The target is a molybdopterin dinucleotide-binding domain-containing protein from Candidatus Lokiarchaeota archaeon.

Target sequence: MKMNLCTVRMIDNDQAREYAFGDEKSLKEKLAVGFINPQDFEEIGLVPSLNIKLTTEFGEVVLANKRDETIPKGTILVPISIWANQLTGVKNDELFYKGFAVDVVGTRDKILEFKDLINKIKKE

Starting minibinder sequence: DYLEELFRMAKTEQAIYRAISVFAYQNGGPTKKTLEELIRFLERKKISKSKIRIARKIVRLMLNQ

Every structure and binding outcome described here is a computed prediction, not a measurement.

## Mutant 1

How does the starting design, our first baseline, respond to Q14W, R18Q, I58F and Q65A together? Predicted affinity falls. On binder helix 2, W14 leans against target E124, giving up Q14's hydrogen bonds to the backbone of target T88 and V90. Q18 still hydrogen-bonds to the target but lacks arginine's salt bridge to E124. These losses may matter, though the other two mutations could contribute.

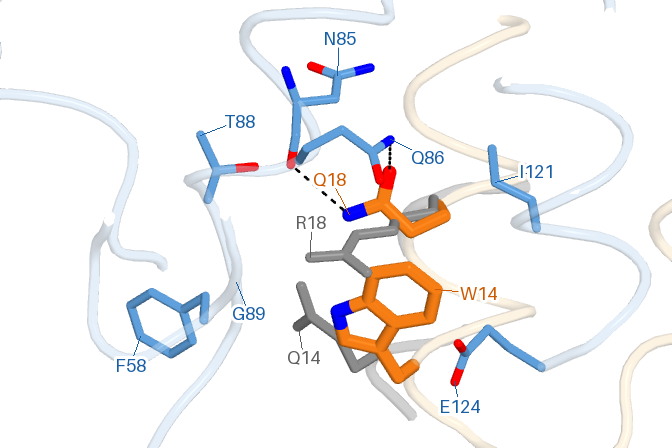
R18Q and Q14W near target T88 and E124, with old side chains gray, new ones orange and target residues blue. Throughout, dashed lines are the polar contacts of just the one model drawn; the text goes by what most predictions agree on, which may be fewer bonds.

## Mutant 2

What comes of combining Q14G, A15P, R18E and N27Y? This mutant underperforms badly in silico. G14 has no side chain to bond with the target backbone, and E18 replaces the positive partner of target E124 with a negative charge. Binder positions 15 and 27 make no lasting target contact, but proline could distort helix 2.

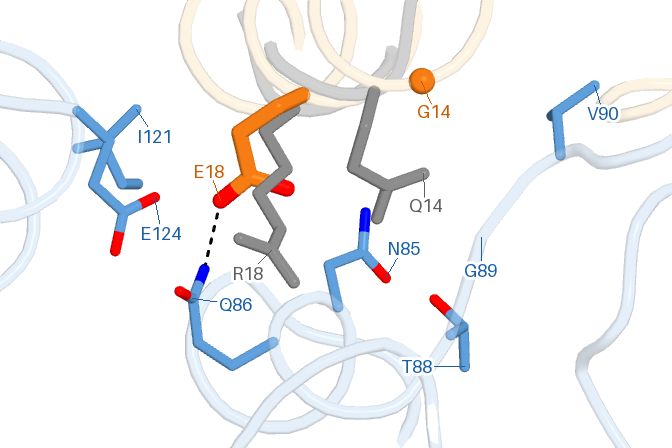
R18E and Q14G beside target N85, V90, I121 and E124.

## Mutant 3

What does Y17N do alone? The binder is less likely to bind, by the model. Its tyrosine lay across target N85, T88, G89, V90 and L95, hydrogen-bonding to N85 and T88. Asparagine reaches only V90, which suggests that this broad patch needs a large side chain to cover it.

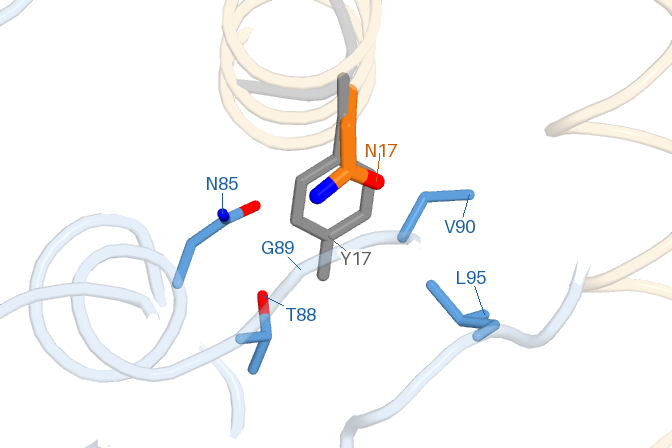
Y17N with target N85, T88, G89, V90 and L95.

## Mutant 4

Where do E13K, R18P, G28N and L61E take the design? Predicted affinity falls sharply, and the model cannot place the binder reliably. Proline removes R18's bonds and may bend helix 2, while E61 puts an acid where leucine touched target D93. Neither suspicion is tested separately.

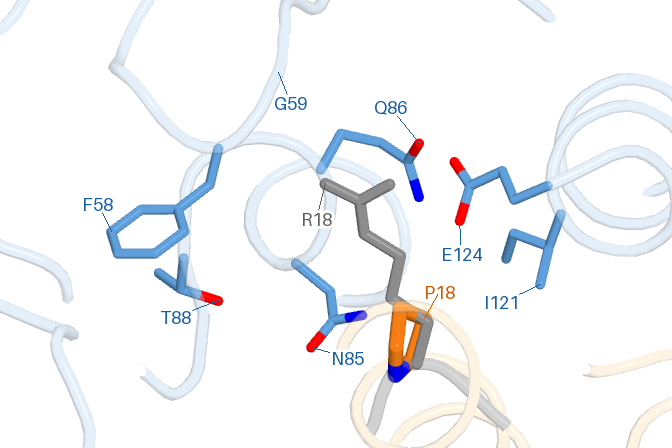
R18P laid onto the baseline pose, near target F58, N85, Q86 and E124.

## Mutant 5

How does R18K compare with the baseline? Predicted affinity holds steady, and arginine stays. Lysine loses the bonds to the backbone of target F58, N85 and Q86, yet hydrogen-bonds to Q86, meets I121 and keeps the E124 salt bridge. A long, positive side chain may matter more than the exact bonding pattern.

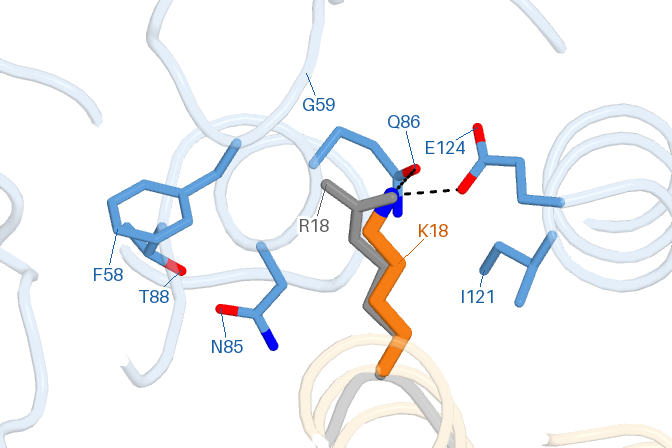
R18K among target F58, Q86, I121 and E124.

## Mutant 6

What follows from Y25L, farther along helix 2? The mutant outperforms in silico and becomes the baseline. Tyrosine rested against target I80 and S81, whereas leucine keeps only S81. Elsewhere, binder Y2 gains target F114 and binder Y17 lets go of target N85. The smaller side chain may let the helices settle differently, but the contacts offer no clear explanation.

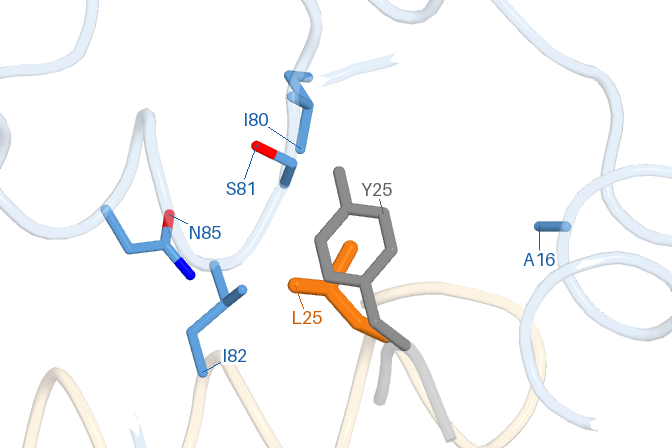
Y25L next to target I80, S81 and I82.

## Mutant 7

With L25 in place, what does R18K do? By the model, binding is about as likely as before, so the baseline keeps R18. Lysine again trades the backbone bonds for a hydrogen bond to target Q86, while preserving the I121 contact and the E124 salt bridge.

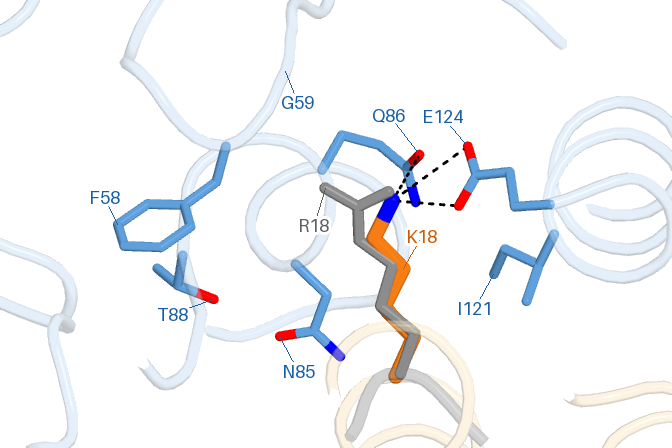
R18K with target F58, Q86, I121 and E124.

## Mutant 8

What if R18K comes with Y2W, Q14N and Q26E? Predicted affinity rises, and all four enter the baseline. On binder helix 1, W2 sets a larger ring against the hydrophobic target residues F114 and I118, which tyrosine also touched. N14 keeps the bond to the target's V90 backbone but drops the one to T88. K18 bonds to the target's F58 backbone and pairs with E124, while E26 only grazes the surface. Since R18K alone is neutral, the gain probably involves the other mutations, though none is isolated.

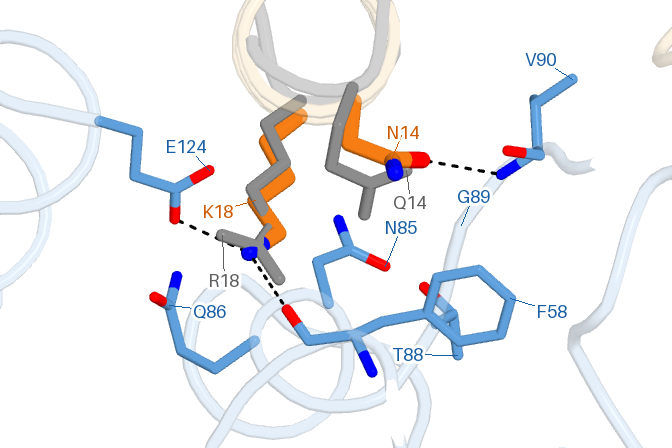
R18K and Q14N near target F58, T88, V90 and E124.

## Mutant 9

How do N14S, Y17L, E26Q and L61F fare together? The binder is far less likely to bind, by the model, which finds no dependable arrangement for the complex. Serine may be too short to reach the target's V90 backbone, and leucine lacks the ring and hydroxyl that binder Y17 used around target T88. That would fit Y17N, but the cause remains uncertain.

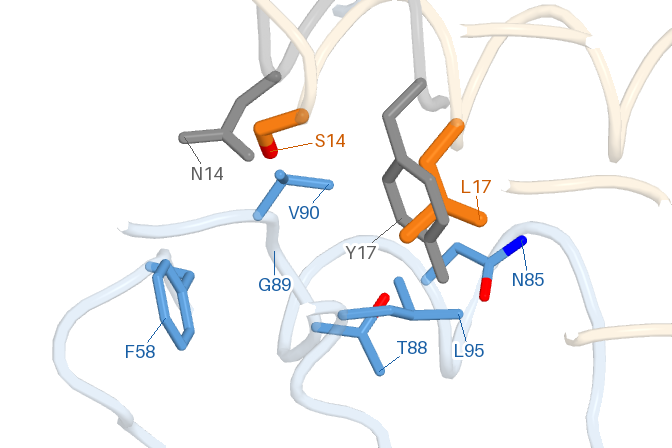
Y17L and N14S with target T88, G89, V90 and L95.

## Mutant 10

What happens with M9Q, N14I, K18Y and Q65R? Predicted affinity drops steeply. The binder adopts a different pose, with I14 against target L27, W83 and F114, and Y18 against target I11, Y19, L31 and I80. Q9 leaves target K122, and R65 swaps target Y97 for the backbone around N85. Replacing the polar residues at 14 and 18 may remove what held the original orientation.

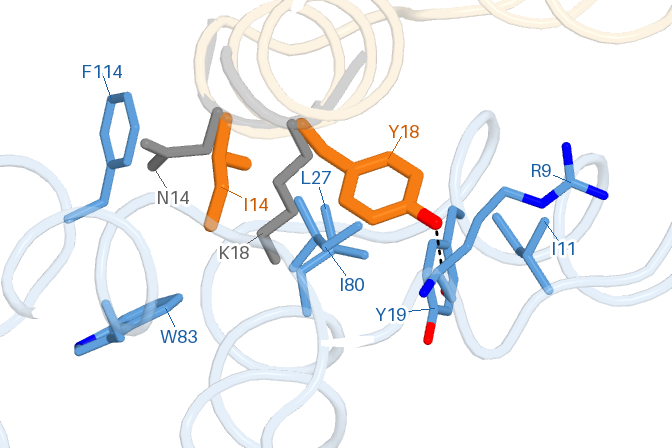
K18Y and N14I near target I11, Y19, W83 and F114, with the old binder laid onto the new pose.

## Mutant 11

What is the effect of S21Y on helix 2? It performs on a par with the baseline in silico and is not kept. Serine only brushed target N85, while tyrosine presses against both N85 and I80. There appears to be room for a ring, but extra contact does not guarantee a predicted gain.

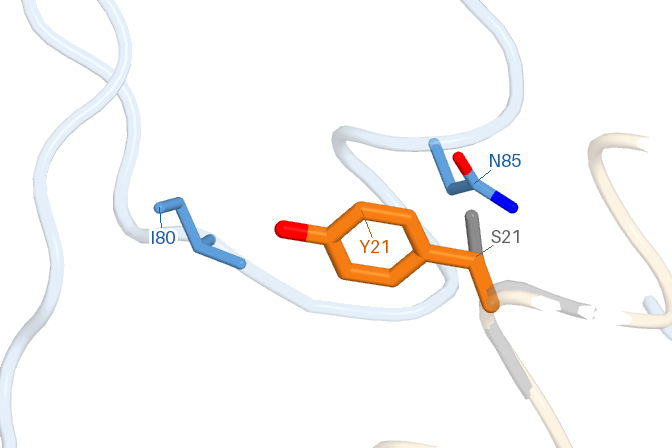
S21Y beside target I80 and N85.

## Mutant 12

How does the binder take A15S, K18P, A19E and I58L? It is much less likely to bind, by the model, and no trustworthy pose emerges. Binder positions 15, 19 and 58 had only glancing contacts, whereas K18 was deeply engaged. Proline there is the natural suspect, since it removes the salt bridge to target E124 and disfavors a helix, but it is not tested alone.

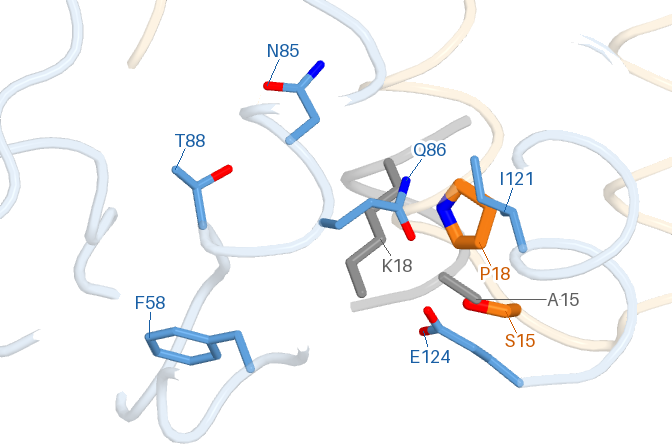
K18P and A15S laid onto the baseline pose, near target Q86, I121 and E124.

## Mutant 13

Binder E13 sits early in helix 2, so what does E13S change? Predicted affinity falls a long way. Serine escapes glutamate's like-charge encounter with target D93, but also loses its contact with V90. That contact, or glutamate's support of the helix, may outweigh the repulsion.

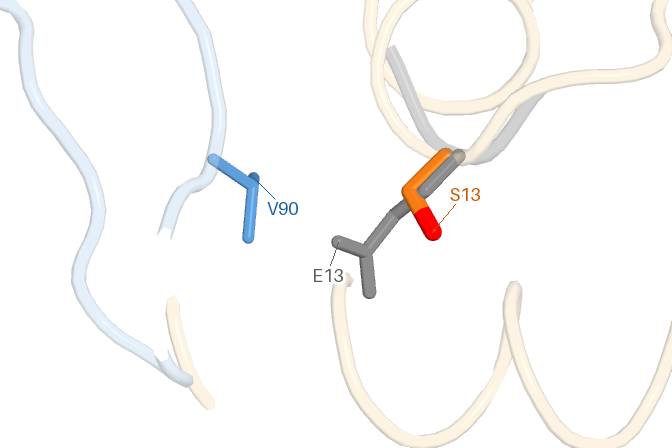
E13S next to target V90.

## Mutant 14

What about T12R, in the loop before helix 2? The mutant falls far behind the baseline in silico. Threonine only skimmed target E124; arginine lies against it without forming a salt bridge. Meanwhile, binder K18 loses its close packing with E124 and its bond to the target's F58 backbone, so the new side chain may disturb an established interaction.

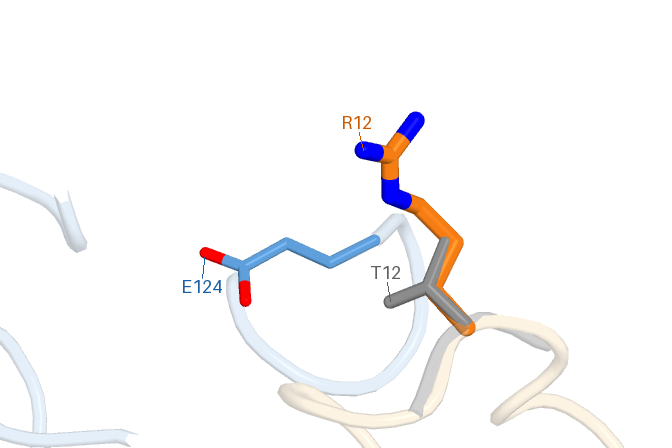
T12R next to target E124.

## Mutant 15

How does N14D, from amide to acid, turn out? Binding becomes far less likely, by the model. D14 loses the hydrogen bond to the target's V90 backbone and puts a negative charge near target E124. Binder K18 also loses its bond to target F58. Because the two side chains are nearly the same size, charge and the missing hydrogen-bond donor are the likely causes.

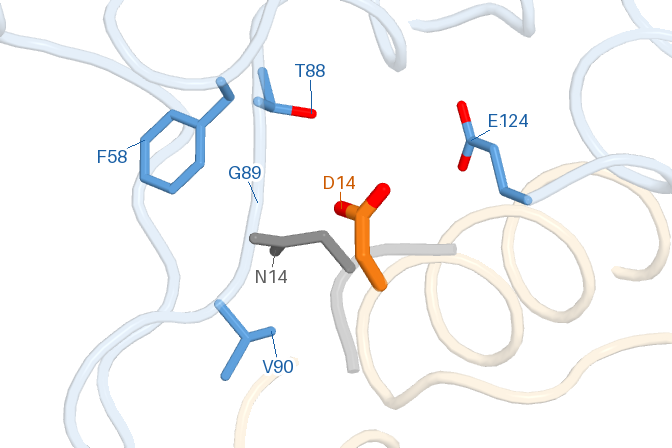
N14D among target F58, T88, V90 and E124.

## Mutant 16

What does the reversal K18R bring? Predicted affinity is essentially unchanged, and lysine stays. Arginine adds bonds to the backbone of target N85, Q86 and T88 while keeping the E124 salt bridge. Once again, the feature the two residues share, a positive charge on a long arm, seems sufficient.

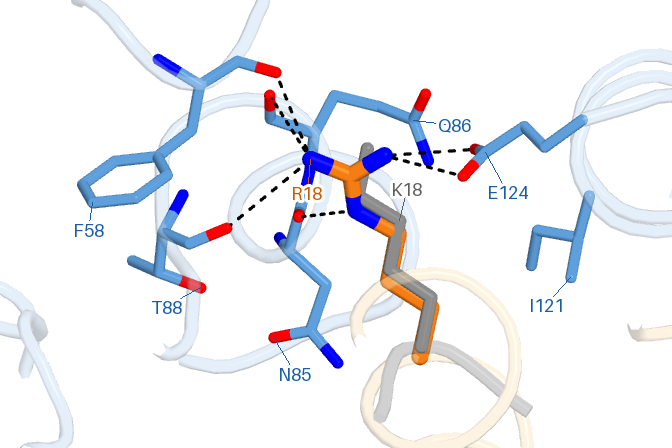
K18R with target F58, N85, Q86, T88 and E124.

## Mutant 17

What results from N14Q, A15S, A19I and E26Q? The combination underperforms by a wide margin in silico. Q14 regains the bond to the target's T88 backbone, and Q26 meets target F114. On binder helix 1, however, W2 loses target F114 and L6 loses I118 and I121. The bulkier I19 might displace that helix, though no mutant tests this separately.

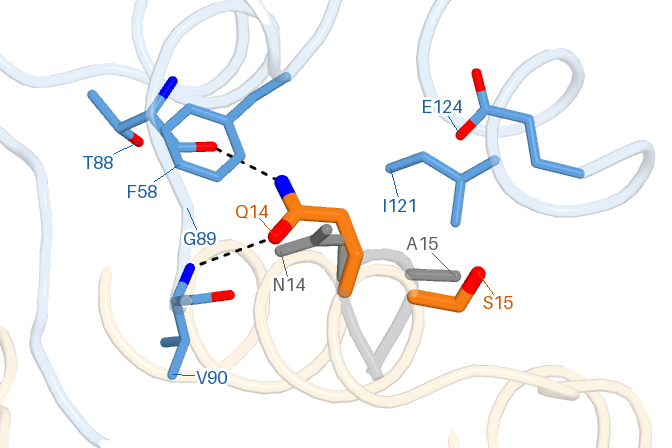
N14Q and A15S near target T88, V90, I121 and E124.

## Mutant 18

How does V22Y fare in the middle of helix 2? Predicted affinity falls heavily. Tyrosine keeps valine's contacts with target I82 and I118 and adds F114, but binder W2 loses F114 and binder Y17 loses target V90. The ring probably crowds a hydrophobic site that a smaller side chain already fills.

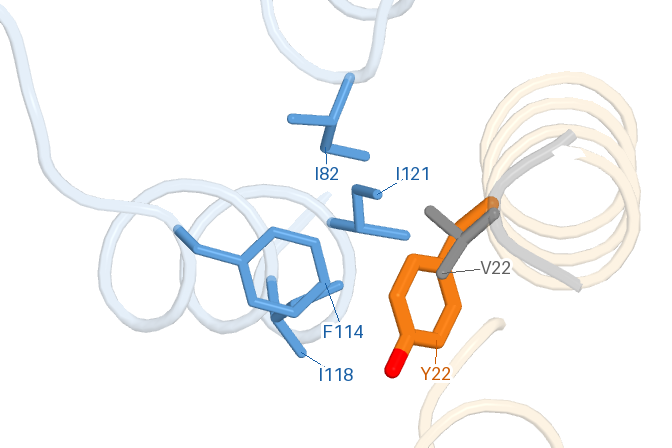
V22Y among target I82, F114, I118 and I121.

## Mutant 19

What does S21N do? The binder is more likely to bind, by the model, and the mutation is kept. Asparagine turns serine's faint contact with target N85 into a hydrogen bond. Binder K18 gains bonds to target N85 and Q86, while binder Y17 loses its bond to T88. The longer amide may reach N85 more comfortably, although serine also makes this bond in some mutants that show no gain.

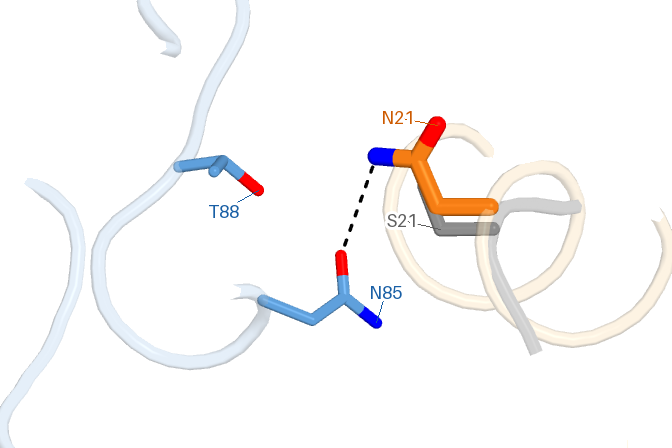
S21N beside target N85 and T88.

## What the predictions favor

The best design carries Y2W, Q14N, R18K, S21N, Y25L and Q26E. It far outperforms the start in silico, with a confidently modelled interface.

Final sequence: DWLEELFRMAKTENAIYKAINVFALENGGPTKKTLEELIRFLERKKISKSKIRIARKIVRLMLNQ

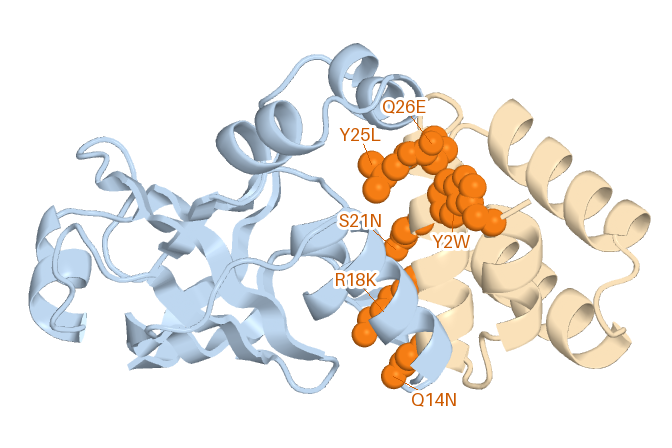
The final complex, with the target pale blue, the binder pale orange and side chains that differ from the start as orange spheres.

The predictions favor a binder whose helix 2 carries the core of the interface. Position 18 suits lysine or arginine, paired with target E124. Position 14 suits a neutral amide bonded to the target's V90 backbone, and position 17 a large ring such as tyrosine across target T88, G89, V90 and L95. Asparagine is preferred at 21, facing target N85, and leucine over tyrosine at 25. Position 22 suits a compact hydrophobic residue against target I82 and I118, and E13 is worth keeping beside target V90.

Around this core, the model places binder W2 and L6 on the hydrophobic patch of target F114, I118 and I121. Salt bridges join binder E5 to target K122 and binder K57 to target D93, though none of these flanking positions is tested alone.

The predictions argue against an acid at binder position 14, arginine at 12, serine at 13, asparagine at 17 and a bulky ring at 22. Proline in helix 2 and loss of the positive charge at 18 also look unfavorable, on the weaker evidence of combined mutations.